Interviewer: The target is bacterial indolepyruvate oxidoreductase subunit beta.

Target sequence: MQSETTSILICGTGGQGILLASEIISTAAMLSGMDVRKSEIHGMAQRGGSVVSQVRFGKTVHSPMIEEGAADLLVSMEKLEALRWSHFLSPAGRALVCDLEIAPPSVSTGQAQYPDVLGELSARGVSFRLIDGFGEARTLGNLRVVNTIMVGAASVGLDLPDASWRDAMRGLIPEKALEVNFKAFDRGRELAG

Starting minibinder: NNNGMMSDSMILLIILQKAKKLGLNGMSKKETKAYILKEYGVEVDEMDVSPKEIDERIAEFRQ

All structures and binding outcomes here are predictions, with nothing measured experimentally.

What happens in the first round, with N3L+M5V in the binder's opening loop?

Designer: The pair is predicted to destabilize the complex. Leu3 leaves the target's Pro174 for Leu20 and Glu23, and Val5 only grazes the target's Arg144, against which Met5 rested. Binder residues Gly4 and Met6 also lose backbone hydrogen bonds, suggesting a loosened loop. The starting design stays.

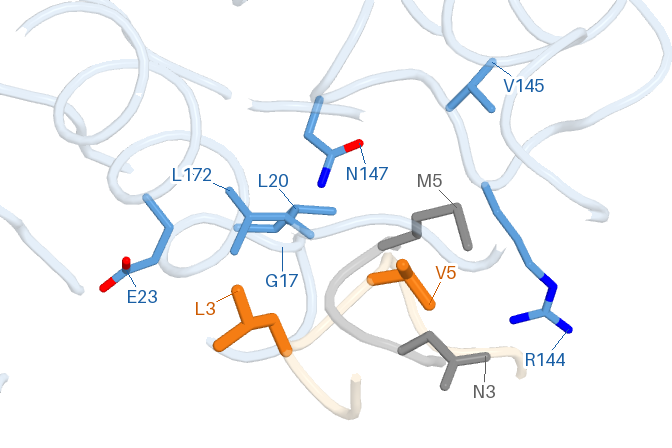
N3L+M5V near target residues Leu20, Glu23 and Arg144, with old side chains gray, new ones orange and the target blue. In every panel, a dashed line is a polar contact in that particular model; only those that persist from model to model count as bonds in the text.

Interviewer: What about G41P, in the loop after the second helix?

Designer: The calculation favors it, making this the best design so far. Neither glycine nor proline holds a contact with the target, but the binder's nearby Glu43 gains a salt bridge to target Arg138, while a few contacts elsewhere disappear. Proline restricts the backbone, so it may help by shaping the loop.

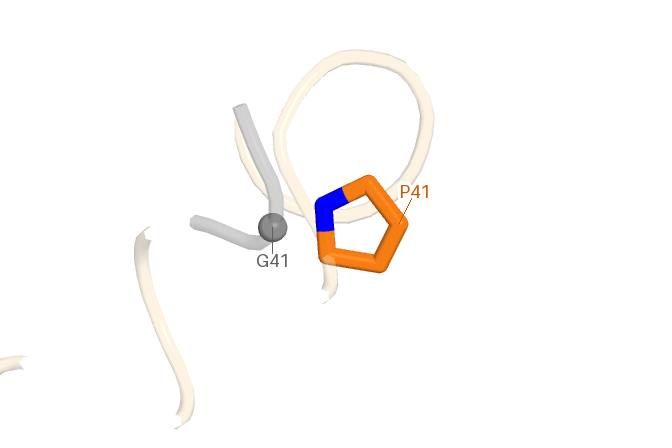
G41P, with no target residue close enough to draw.

Interviewer: With Pro41 carried forward, how does R57Q fare in the third helix?

Designer: It is predicted to be harmless, but no improvement, and is not kept. Arg57 sits near the target's Arg47, another positive charge. Glutamine removes that pairing without forming a lasting contact, so the repulsion seems to cost little.

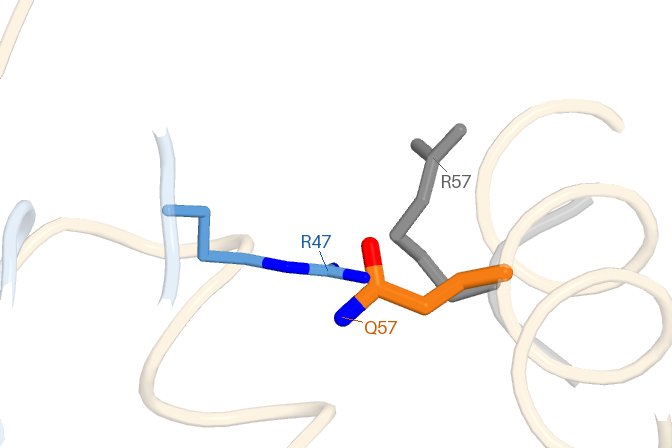
R57Q beside target Arg47.

Interviewer: And I14E, in the first helix?

Designer: That replacement is disfavored by the calculation. Ile14 lies against a hydrophobic patch formed by the target's Leu100, Ile102 and Phe134. Glutamate gains a hydrogen bond to the backbone of target Glu101 but loses Ile102. One bond probably cannot repay the cost of putting a charge among oily side chains.

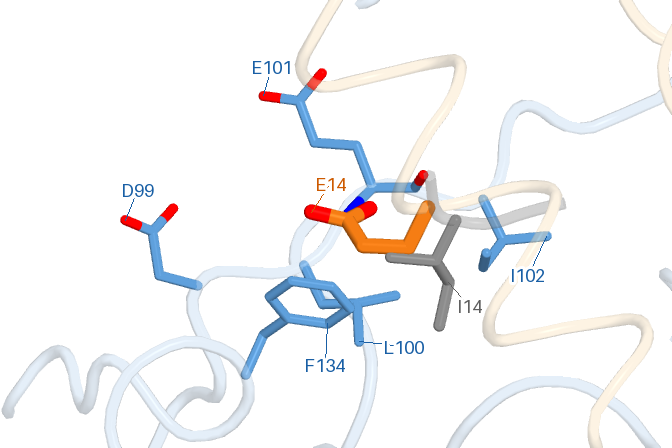
I14E among target residues Leu100, Glu101, Ile102 and Phe134.

Interviewer: What does M6S+D8Y do, where the opening loop meets the first helix?

Designer: It is predicted to destabilize the complex severely. Met6 nestles against the target's Gln16, Arg144 and Val146, whereas the shorter serine makes hydrogen bonds but no longer touches Val146. Tyr8 trades aspartate's salt bridge with Arg144 for a hydrogen bond and packing. Lost hydrophobic bulk and lost charge pairing are both plausible causes.

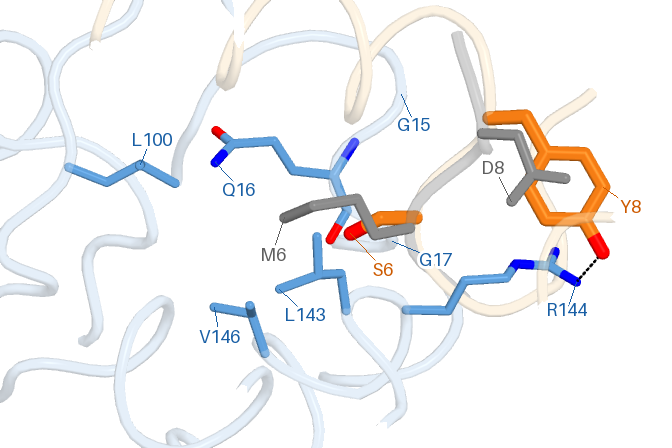
M6S+D8Y near target residues Gln16, Arg144 and Val146.

Interviewer: How about Y40E, just after the second helix?

Designer: The calculation is essentially indifferent, so Tyr40 stays. Its ring rests on the target's Phe134 and Arg138, while glutamate lies against target Leu143 instead. The binder gives up other contacts with Arg138 and gains some elsewhere, which may even out. The ring appears dispensable.

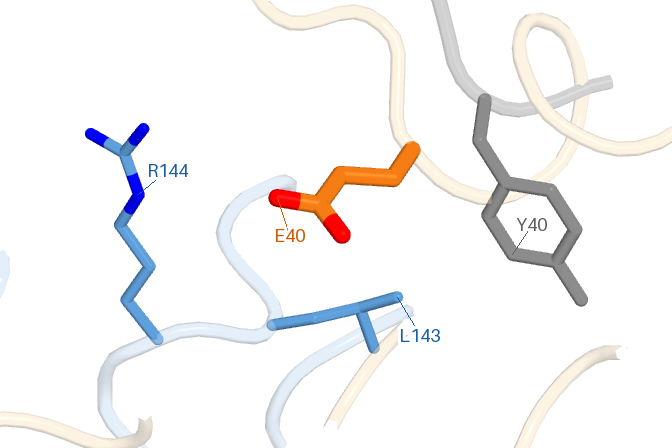
Y40E near target Leu143 and Arg144, with the old binder laid onto the new pose.

Interviewer: What comes of I11D+K18R, both in the first helix?

Designer: Together they are predicted to be very harmful. Previously, Ile11 touches the target's Leu143 and Arg144, and Lys18 its Phe134. The variant has no reliable pose, so its contacts cannot be read. I suspect the charged aspartate replacing a hydrophobic group, since lysine to arginine is milder, but this round cannot separate them.

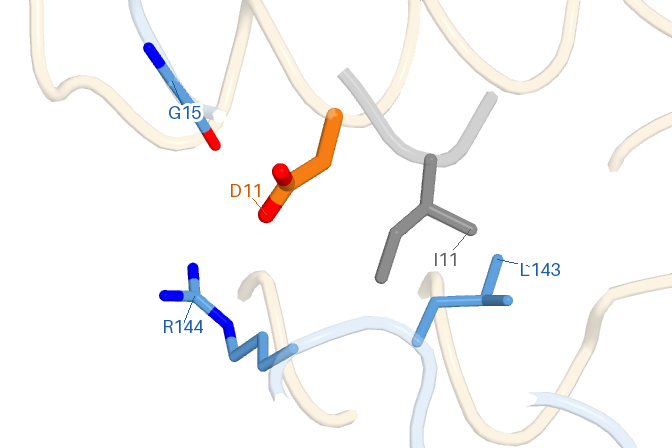
I11D near target residues Gly15, Leu143 and Arg144.

Interviewer: And the loop replacements M6R+M47F?

Designer: The calculation strongly disfavors them, and cannot place this binder with confidence. The binder's Met47 only brushes target Arg144, whereas Met6 is closely engaged with it. An arginine at position 6 would bring like charges together, a possible explanation, although the bulky Phe47 could contribute.

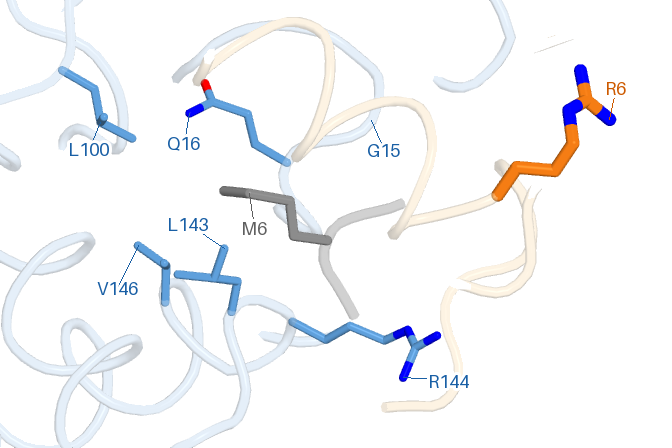
M6R near target residues Gln16, Arg144 and Val146, with the variant laid onto the earlier design's pose.

Interviewer: What about I11Q+D48E?

Designer: This pair is predicted to be harmful. Gln11 keeps isoleucine's contact with target Leu143 but loses Arg144, and the binder's Gly4 loses its backbone hydrogen bond to target Asn147. In its loop, binder residue 48 hardly reaches Arg144 with either acidic side chain. That makes the polar replacement at position 11 the likelier cause.

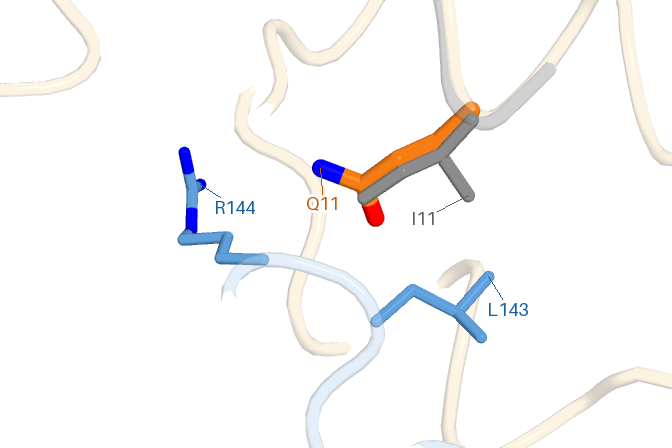
I11Q beside target Leu143 and Arg144.

Interviewer: How does Y40F fare?

Designer: It is predicted to destabilize the complex greatly. Phenylalanine rests on the target's Phe134 and Arg138 just as tyrosine does, so the contacts do not explain this. Since glutamate is tolerated, the position may need a polar group, such as tyrosine's hydroxyl, more than a ring.

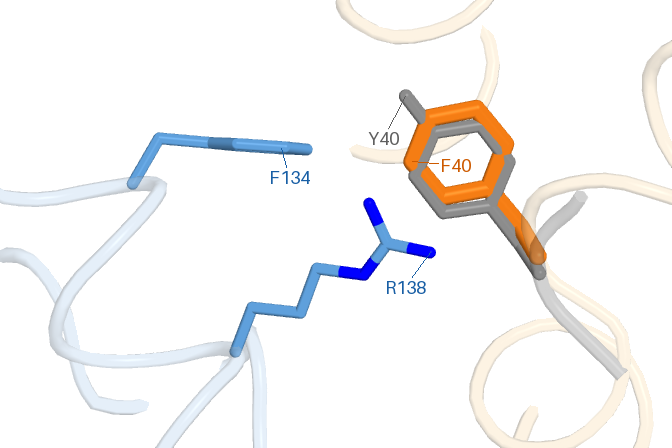
Y40F beside target Phe134 and Arg138.

Interviewer: What happens with M6D+E60D?

Designer: The calculation disfavors it, and the binder shifts on the target. Asp6 keeps none of methionine's contacts, including the backbone hydrogen bond with target Arg144, and neighboring loop residues let go too. In the third helix, the shorter Asp60 loses glutamate's salt bridge to target Arg47. Either loss could matter.

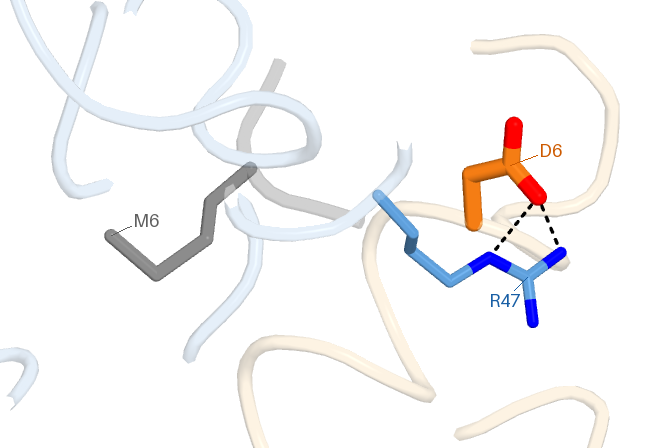
M6D, with target Arg47 drawn and the old binder laid onto the new pose.

Interviewer: And S7F+E60D?

Designer: The combination is predicted to be harmful. In the opening loop, Phe7 preserves serine's backbone hydrogen bond with target Gly15 and adds packing on Gly15 and Arg47. However, the binder's Met10 loses target Gly15 and Gln16, and Gly4 loses Asn147, perhaps because the ring crowds the site. Asp60 again lacks the salt bridge, so the cause remains ambiguous.

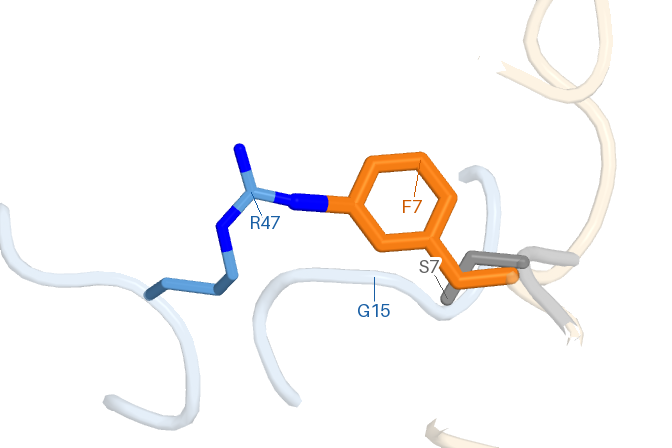
S7F beside target Gly15 and Arg47.

Interviewer: What about E39I+Y40F, at the end of the second helix?

Designer: They are heavily disfavored by the calculation. Ile39 keeps the backbone hydrogen bond to target Arg138 but cannot form glutamate's salt bridge, and Phe40 touches Arg138 but not Phe134. Y40F alone already carries a large predicted penalty, so this says little about isoleucine.

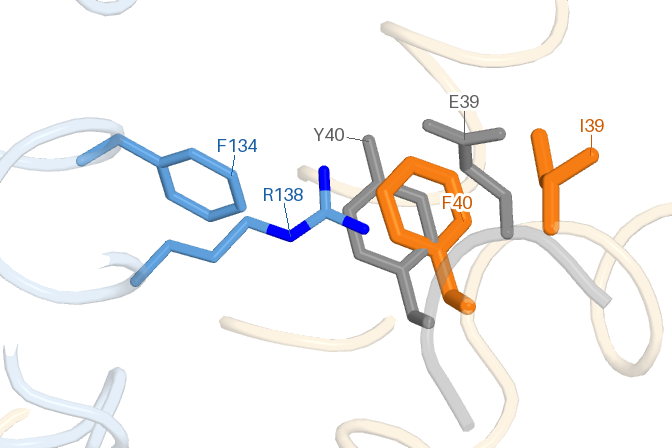
E39I+Y40F near target Phe134 and Arg138.

Interviewer: What does E43D+R57Q do?

Designer: It is predicted to stabilize the complex, and becomes the best design so far. Asp43, in the loop after the second helix, gives up glutamate's contacts with target Arg138 and Leu143. Gln57 now rests against target Arg47 without a like charge. Meanwhile the binder's Ser7 gains a further hydrogen bond to target Gly15, and Asn2 reaches Arg144. R57Q alone makes no difference, so the gain probably needs E43D, perhaps because it lets the binder settle differently.

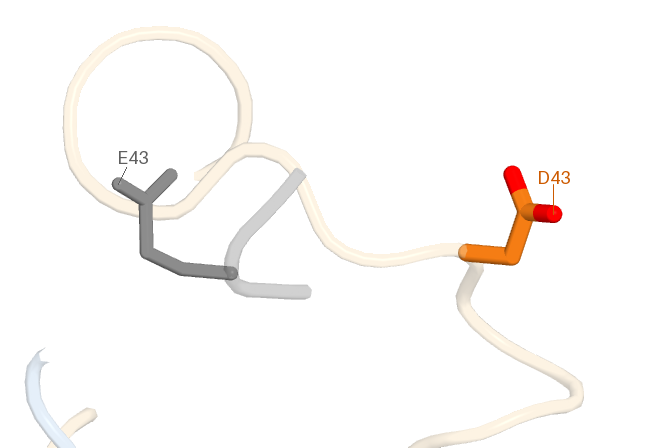
E43D, with the old binder laid onto the new pose and no target residue close enough to draw.

Interviewer: On that design, how does S7R+I11V fare?

Designer: The calculation disfavors it. Arg7 retains the backbone bond with target Gly15 but loses the one made by serine's side chain. The smaller Val11 keeps target Leu143 and picks up Phe134, but loses Arg144. Despite new contacts elsewhere with Arg144, the binder's Asn2 and Tyr40 also let go of it. The original side chains seem to fit better, though their contributions cannot be separated.

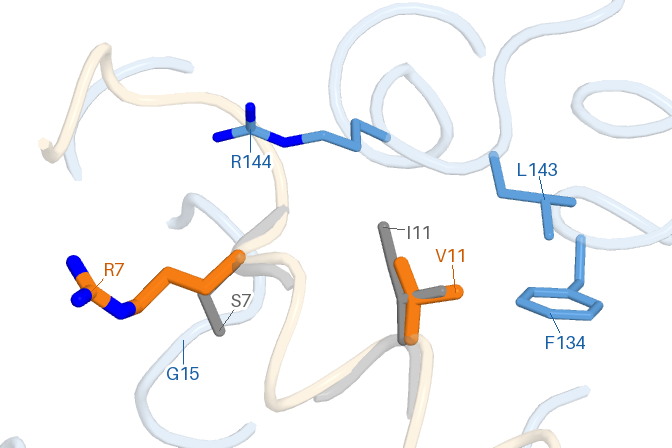
S7R+I11V near target residues Gly15, Phe134, Leu143 and Arg144.

Interviewer: Which design is best overall?

Designer: The one carrying G41P+E43D+R57Q. The calculation strongly favors it over the start and is confident in its interface.

Final sequence: NNNGMMSDSMILLIILQKAKKLGLNGMSKKETKAYILKEYPVDVDEMDVSPKEIDEQIAEFRQ

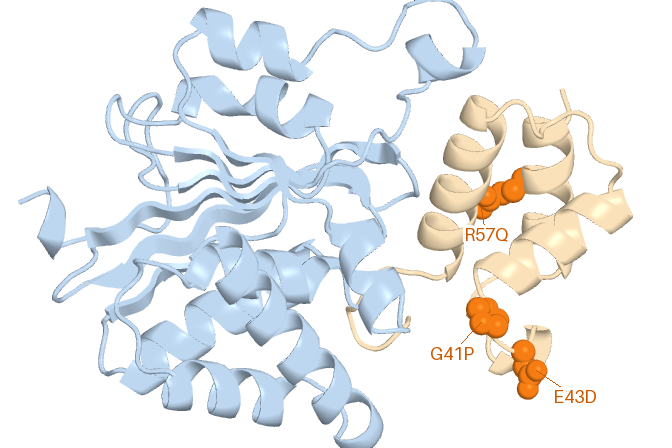
The whole final complex, with the target pale blue, the binder pale orange and side chains that differ from the start as orange spheres.

Interviewer: What does this target want from a binder?

Designer: The predictions favor an opening loop that hydrogen-bonds to the target's Gly15, Arg144 and Asn147, with methionine at binder position 6 and a small serine at 7. They favor hydrophobic side chains on the first helix, with Ile11 against target Leu143 and Arg144, and Ile14 against target Leu100, Ile102 and Phe134. Among these positions, only 14 is changed in isolation.

Around that core, the best design pairs the binder's Asp8, Glu39 and Glu53 with the target's Arg144, Arg138 and Arg47, respectively, and binder Lys21 with target Glu101. The predictions also favor proline at binder position 41, and Asp43 together with Gln57, although residues 41 and 43 make no lasting contact. They disfavor glutamate at 14, phenylalanine at 40, where tyrosine or glutamate serves, and every combination tried that puts a polar or charged residue at 6 or 11.